Substitutions in a nanobody against a bacterial cytoplasmic protein

The target, a bacterial cytoplasmic protein: MSEDVYQNRFRSAHQCSSGHRKEVLSSSECGCFYCISIFVPAEIEEWVDEDKDGEGQTALCPKCGIDSVIASDSGYPITRDFLSGMHEVWFA

The starting nanobody, numbered sequentially along its chain: QVQLVESGGGMVQPGGSLRLSCAASGFTDAHHHDSWVRRAPGKGPEWVSTIFDIGDYTSYAESVEGRFTISRDNAKNTLYLQMNSLKPEDTALYYCAKILINSKGSYEIYWGQGTQVTVSS

Folding the sequences together gives this model.
């Protein structure tokens, strides 16, 4: 069992859900893996995890308010199926 | 220090209504969002609704939109979920959650123990 690649996709994608302000703002789409919503970066109203200059680096989902947002420039698919897969790994 | 206590669950027939309450105590907050989440038998958590700190901004899962209404009474520190036109698929343990965002942009999530809603003939 040298490869469990699809299980590791969801774990790896979680690393793209924090400290990612630049990636989020450069992306065309974002998705929340808690509530399974898809939206554009401009809809994001709140940021957490402030850097040394007081700028928030982690997006909160504009629909549910959880810090569970990934963005399309991460390279992971922003689809309901992929977000649901992440949901099951991280919240089930 | 922090407590969330849900109430108002019970058994109802399809088409019926229930109002859930979530009483909060021990919070010192400047900024928060409140949510309802449910867990149906054999399933993981499903987000239902959020009411944001501004108080007038609310959001709902597609499966409950038009049937459920989230509200909050800040004077009583109590969150509500009015559930109308209930369906068997709404059967679940309903949890409230409070999401606190501190002045440094860090956040914490606190959960209640849940109240059971059962919709069956």
């Amino acid at each position: 069992m040298s490869e469990d690649v699809y299980q590791n996709r969801f774990r790896s994608a979680h690393q793209c859900s924090s400290g990612h302000r630049k990636e989020v703002l450069s992306s065309s789409e974002c998705g929340c893996f808690y509530c399974i919503s898809i939206f554009v970066p401009a809809e994001i109203e709140e940021w957490v995890d402030e850097d040394k200059d007081g700028e928030g680096q982690t997006a909160l989902c504009p629909k549910c308010g959880i810090d569970s947002v990934i963005a399309s420039d991460s390279g992971y698919p922003i689809t309901r199926d992929f977000l649901s897969g992440m949901h099951e790994v991280w919240f089930a | 220090q922090v407590q969330l206590v849900e109430s108002g669950g019970g058994m109802v027939q399809p088409g019926g209504s229930l109002r859930l309450s979530c009483a909060a105590s021990g919070f010192t907050d400047a900024h928060h969002h409140d949510s309802w989440v449910r867990r149906a038998p054999g399933k993981g958590p499903e987000w239902v609704s959020t009411i944001f700190d501004i108080g007038d901004y609310t959001s709902y899962a597609e499966s409950v939109e038009g049937r459920f209404t989230i509200s909050r009474d800040n004077a009583k520190n109590t969150l509500y979920l009015q559930m109308n036109s209930l369906k068997p698929e709404d059967t679940a343990l309903y949890y409230c959650a409070k999401i606190l965002i501190n002045s440094k942009g860090s956040y914490e999530i606190y959960w209640g123990q849940g109240t059971q809603v059962t919709v069956s003939s």

All structures and effects described here were computed rather than measured in experiments.

The first step was Thr50Asn in the binder's CDR2. Thr50 lay against target Cys64 and hydrogen-bonded to its backbone. With this substitution, predicted affinity fell sharply. No reliable binding pose emerged, perhaps because asparagine could not reproduce threonine's compact pairing of a hydroxyl and a methyl group.

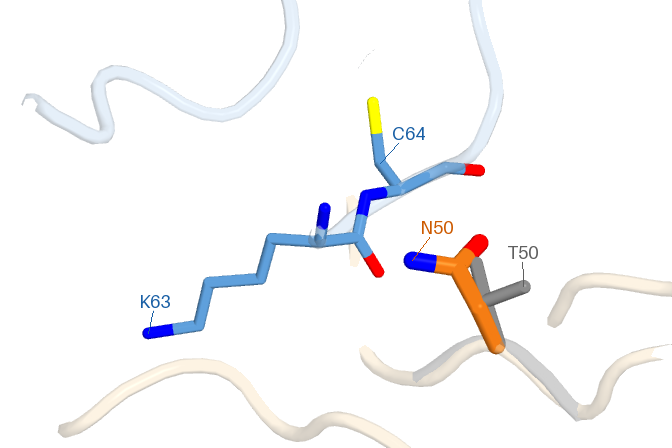
Thr50Asn is overlaid on the earlier pose, with the old side chain gray, the new one orange, and target Lys63 and Cys64 blue. The close-ups each come from a single predicted structure, whose polar contacts are dashed; the text goes by what most predictions agree on, which may be fewer bonds.

Step two combined Thr50Asp, at that same Cys64 contact, with Ile109Tyr in CDR3, where isoleucine rested on target Ile66. The model suggested far lower affinity than before. The binder could not be placed with confidence. Burying a charge at position 50 may have been costly, though either substitution could have been responsible.

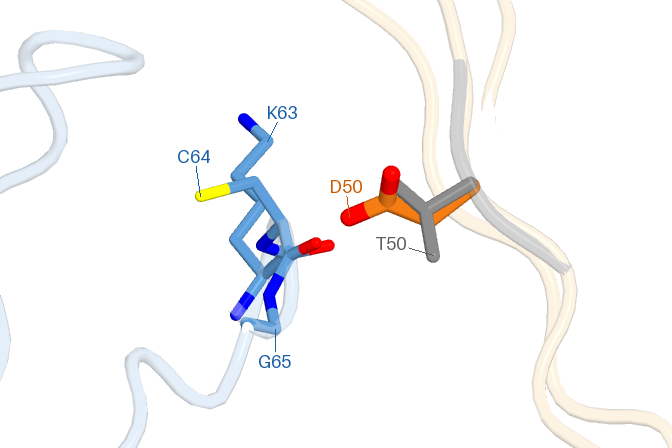
Thr50Asp is overlaid on the earlier pose beside target Lys63, Cys64 and Gly65.

Step three, Ser35Trp, replaced a CDR1 serine that only grazed target Cys64. If it were made, binding would probably be compromised. Tryptophan reached target Tyr34 and Ile66 and hydrogen-bonded to the Cys64 backbone, but binder Val37 lost Tyr34, and binder Pro45 lost target His87 and Phe91. The added bulk seemingly pushed the framework away.

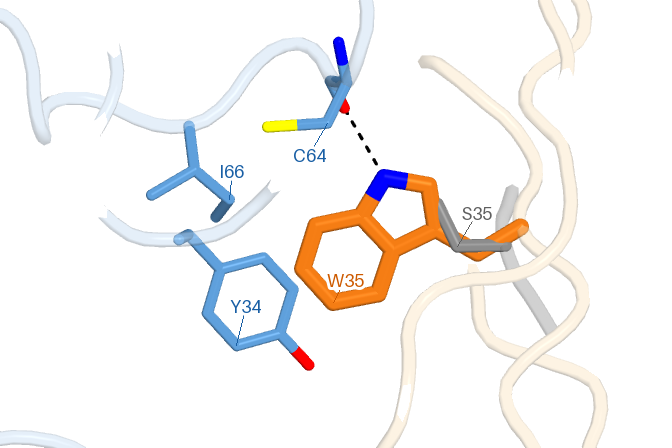
Ser35Trp is shown with target Tyr34, Cys64 and Ile66.

Step four paired Thr50Leu with Tyr57Met in CDR2. The threonine bonded to target Cys64, while the tyrosine only brushed target Pro62. Under this variant, interaction was predicted to be strongly disfavoured. No dependable pose was found. Leucine lacks the hydroxyl for threonine's hydrogen bond, a plausible cause, although its effect was not separated from methionine's.

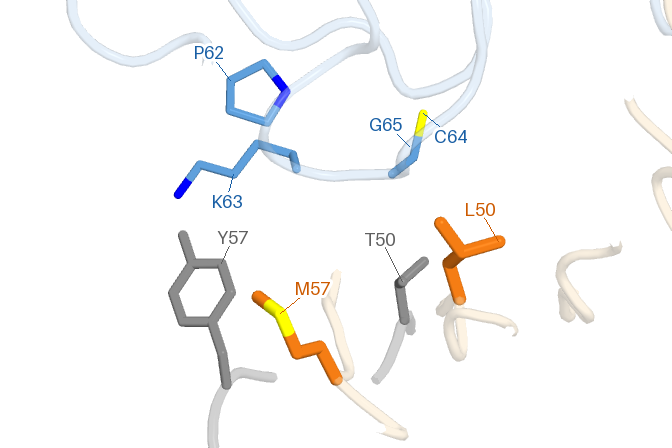
Thr50Leu and Tyr57Met are shown with target Pro62, Lys63, Cys64 and Gly65.

Step five was Ile101Arg in CDR3, where isoleucine lightly touched target Glu46, Val48 and Leu60. With arginine, computed affinity dropped steeply, and the starting design remained the running best. The pose was uncertain, but a long, charged side chain may have suited this partly hydrophobic spot poorly.

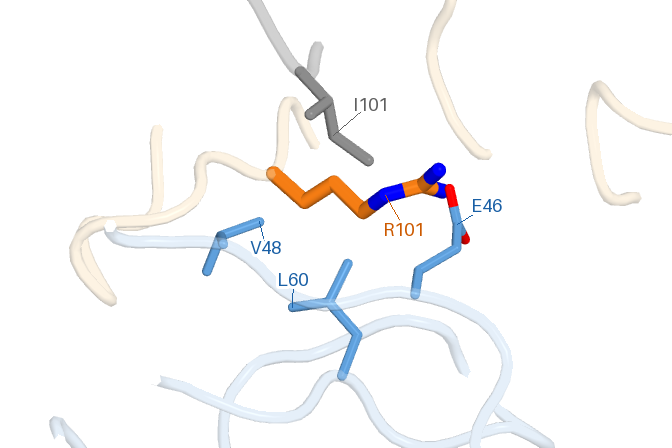
Ile101Arg is overlaid on the earlier pose near target Glu46, Val48 and Leu60.

Step six joined Tyr57Arg, at the faint contact with target Pro62, to Ile99Leu in CDR3, where isoleucine sat on target Ile66. The model suggested higher affinity, and the pair became the running best. Arg57 formed a salt bridge with target Glu45 and a hydrogen bond to the Pro62 backbone, while Leu99 covered target Gly65 as well as Ile66. The new charge pair offered a likely explanation, but this step could not apportion the credit.

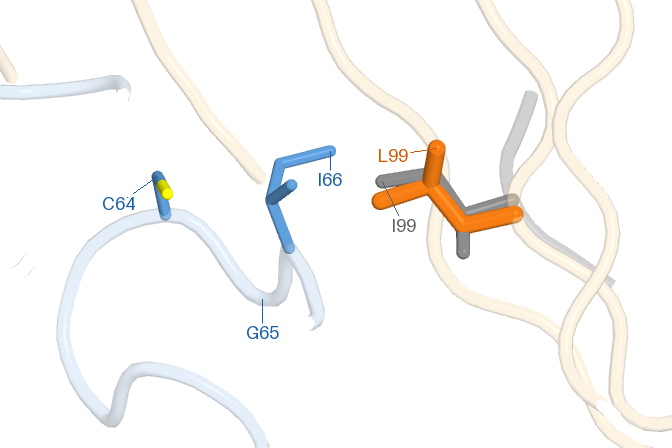
Ile99Leu is shown with target Cys64, Gly65 and Ile66.

Step seven combined the reversion Leu99Ile with Tyr107Leu in CDR3. Leu99 touched target Gly65 and Ile66, while Tyr107 lay against target Val48, Leu60, Ile66 and Asp67 and hydrogen-bonded to the Gly65 backbone. If both were made, binding would be expected to improve, and they were carried forward. Ile99 retained only Ile66, and Leu107 kept Leu60, Ile66 and Asp67. The contacts alone did not explain the gain, though leucine may have fitted this largely nonpolar patch more comfortably.

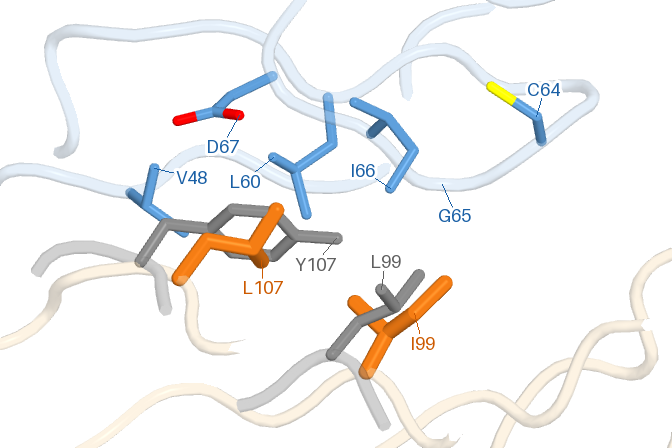
Tyr107Leu and Leu99Ile are shown with target Val48, Leu60, Cys64, Gly65, Ile66 and Asp67.

Step eight, Leu100Lys, changed a CDR3 residue with no lasting target contact. Under this variant, the modelled interaction was favoured, making it the running best. Lysine did not engage the target either, but its neighbours changed partners. Binder Ser103 gained backbone-to-backbone hydrogen bonds with target Asp49 and Glu50, plus another bond to Glu50. Binder Ile101, Gly105 and Ile109 let go of target Val48, Asp49 and Ile66, respectively. The benefit was probably indirect, arising from the loop's shape.

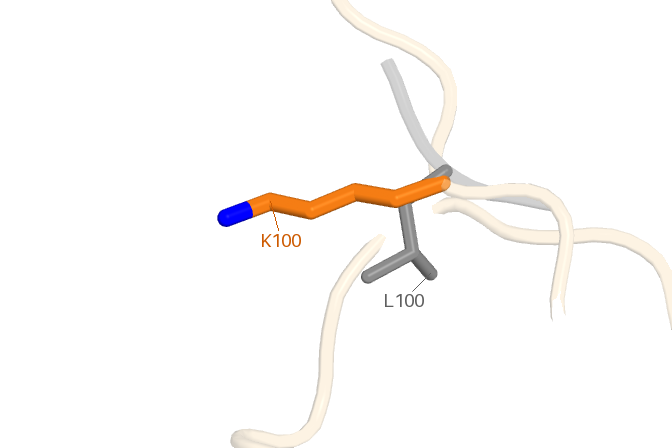
Leu100Lys is shown with no target residue near enough to draw.

Step nine brought together His33Tyr in CDR1 and Ile99Leu. The histidine hydrogen-bonded to target Glu46, and the isoleucine met target Ile66. With these substitutions, predicted affinity fell. Tyr33 kept the bond and pressed against target Glu46, Leu60 and Gly65, and Leu99 added Gly65. In CDR3, Ser103 lost its hydrogen bonds as Gly105 and Ser106 bonded to target Asp49. The larger ring may have crowded that loop, although it was not tested alone.

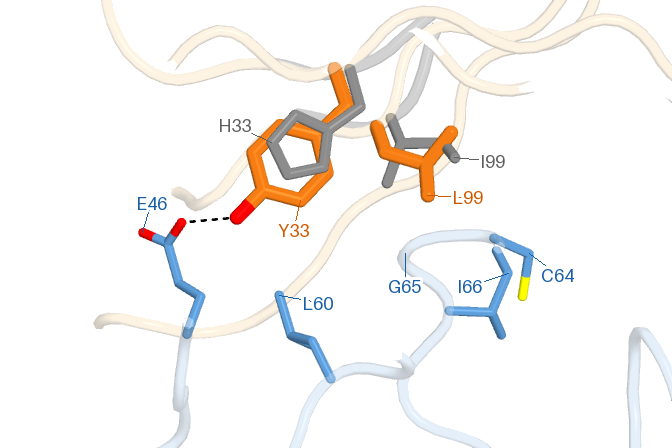
His33Tyr and Ile99Leu are shown with target Glu46, Leu60, Cys64, Gly65 and Ile66.

Step ten was Ser103Asn, where serine bonded to target Asp49 and Glu50 and also leaned on Glu50. The model suggested that affinity stayed about where it was, so the running best was retained. Asparagine preserved only the backbone-to-backbone bonds, implying that serine's other contacts contributed little.

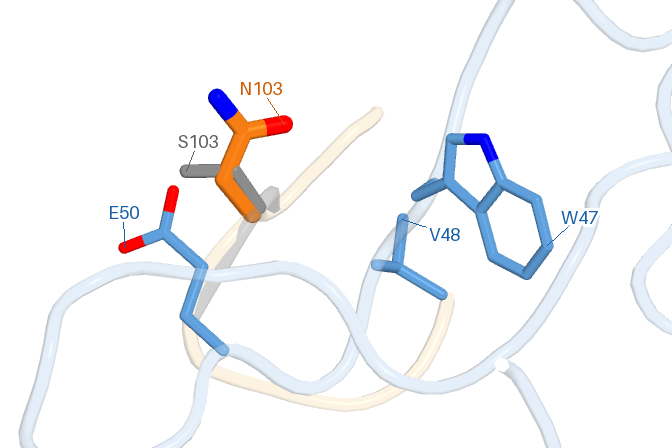
Ser103Asn is shown with target Trp47, Val48 and Glu50.

Step eleven, Phe52Tyr, added a hydroxyl to a CDR2 ring that rested on target Lys63 and Gly65. If it were made, binding would be expected to suffer badly. Tyrosine traded that packing for hydrogen bonds to the backbone of target Pro62 and Lys63. Binder Pro45 lost its packing against target His87, and the CDR3 bonds rearranged. Satisfying the hydroxyl may have drawn the ring out of a snug seat.

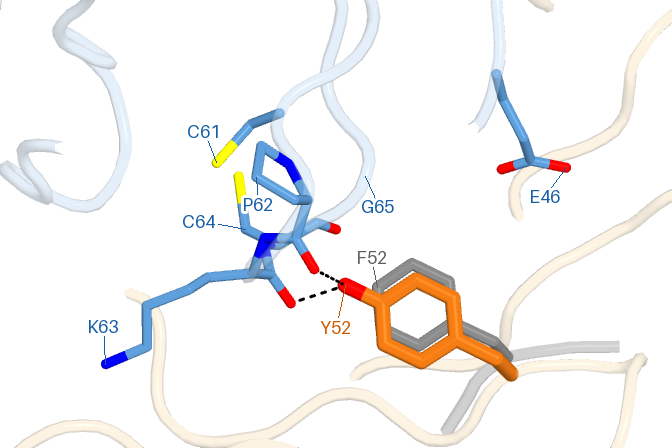
Phe52Tyr is shown with target Glu46 and Cys61 through Gly65.

Step twelve combined His33Tyr with Ile101Arg, replacing a hydrogen-bond partner of target Glu46 and a residue now resting on target Leu60. Under this variant, the computed interaction was heavily disfavoured. Arg101 formed a salt bridge with target Asp67, but neither Tyr33 nor binder His31 bonded to Glu46, and binder Ser103 lost its backbone bonds. The new charge pair apparently could not repay the disruption.

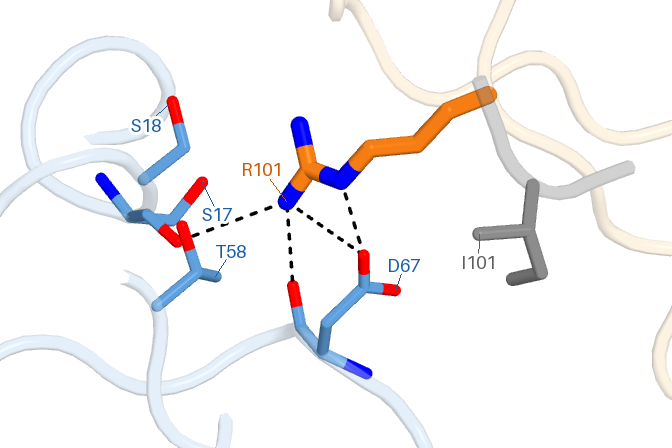
Ile101Arg is shown near target Ser17, Ser18, Thr58 and Asp67, with the old binder overlaid on the new pose.

Step thirteen paired Gly105Ser with Leu107Gly. Gly105 skimmed target Val48 and Asp49, while Leu107 covered target Leu60, Ile66 and Asp67. With this pair, predicted affinity fell greatly. Ser105 remained peripheral, and Gly107 scarcely reached Asp67. Removing leucine's hydrophobic packing was the likelier cause, though both substitutions could have altered the loop's flexibility.

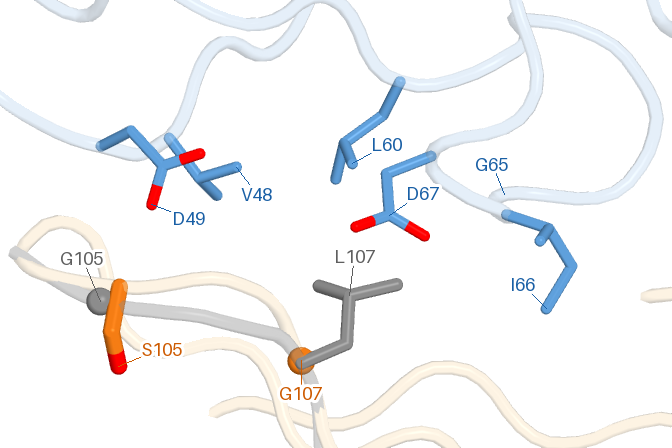
Leu107Gly and Gly105Ser are shown with target Val48, Asp49, Leu60, Gly65, Ile66 and Asp67.

Step fourteen combined Ile99Leu, at the contact with target Ile66, and Ser103Asn, at the bonds to target Asp49 and Glu50. The model suggested essentially unchanged affinity, and the running best stood. Leu99 again added target Gly65. Asn103 disengaged, while binder Gly105 and Ser106 bonded to Asp49, so the loop appeared to have comparable alternative ways of holding this edge.

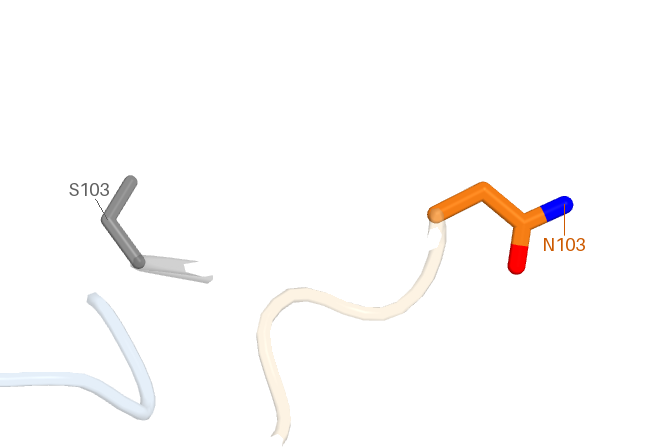
Ser103Asn is shown with the old binder overlaid on the new pose and no target residue close enough to draw.

Step fifteen joined Phe52Val to Ser103Lys. The ring lay on target Lys63 and Gly65, and the serine held target Asp49 and Glu50. If these substitutions were made, a severe loss of binding would be expected. Neither new residue kept a stable contact, and binder His31 lost its bond to target Glu46. Valine was probably too short to replace the ring, although lysine may have contributed.

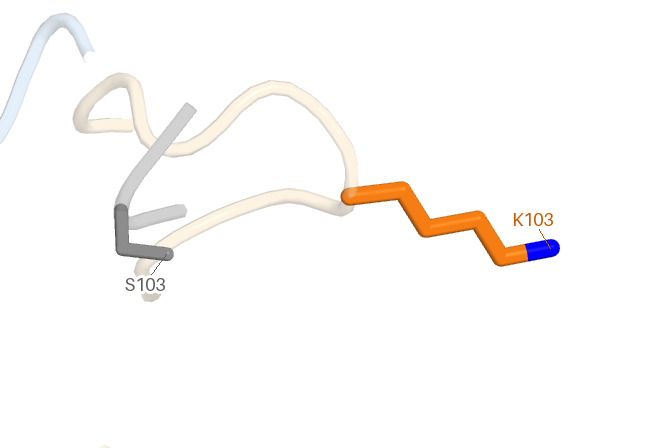
Ser103Lys is shown without nearby target residues, with the old binder overlaid on the new pose.

Step sixteen paired Asn102Trp with Ser103Tyr. The asparagine just grazed target Val48, next to the serine bonded to target Asp49 and Glu50. Under this variant, interaction was predicted to be disfavoured. Neither aromatic residue settled on the target. Binder Lys104 gained a backbone bond to Glu50, and binder Ile109 replaced Leu107 against target Ile66. The bulky rings may have shifted the loop while adding no packing of their own.

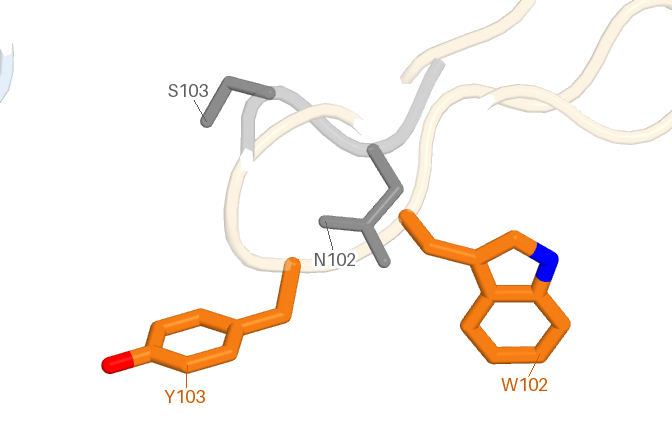
Ser103Tyr and Asn102Trp are shown without nearby target residues, with the old binder overlaid on the new pose.

The best design overall came from step eight. It carried Tyr57Arg, Leu100Lys and Tyr107Leu, had a confidently modelled interface, and was predicted to bind far better than the start.

Its sequence: QVQLVESGGGMVQPGGSLRLSCAASGFTDAHHHDSWVRRAPGKGPEWVSTIFDIGDRTSYAESVEGRFTISRDNAKNTLYLQMNSLKPEDTALYYCAKIKINSKGSLEIYWGQGTQVTVSS

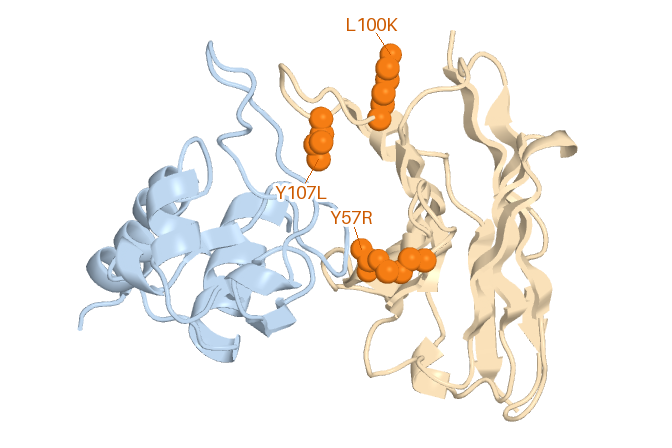
The final complex shows the target in pale blue, the binder in pale orange and the substituted side chains as orange spheres.

The predictions favoured a binder that fitted closely around the target loop from Leu60 to Asp67. That called for a small hydroxyl-bearing Thr50, a nonpolar aromatic Phe52, and aliphatic side chains at binder positions 99, 101 and 107, with isoleucine and leucine seemingly comparable at 99. Binder Trp47, Ser59 and Tyr60 also held this loop, while Val37 met target Tyr34 and Pro45 met target His87 and Phe91, though none of these was varied. Target Glu45 and Glu46 appeared best served by a positive Arg57 and hydrogen-bonding His31 and His33. Binder Lys100 was favoured without touching the target, and position 103 accepted serine or asparagine.

The predictions argued against tryptophan at binder position 35, arginine at 101, and the replacements tried for Thr50 and Phe52. On the evidence of paired substitutions only, they also discouraged tyrosine at 33, glycine at 107 and large rings at 102 and 103. Added contacts tended not to pay when they displaced the packing and hydrogen bonds already holding the framework, CDR1 and CDR2 to the target.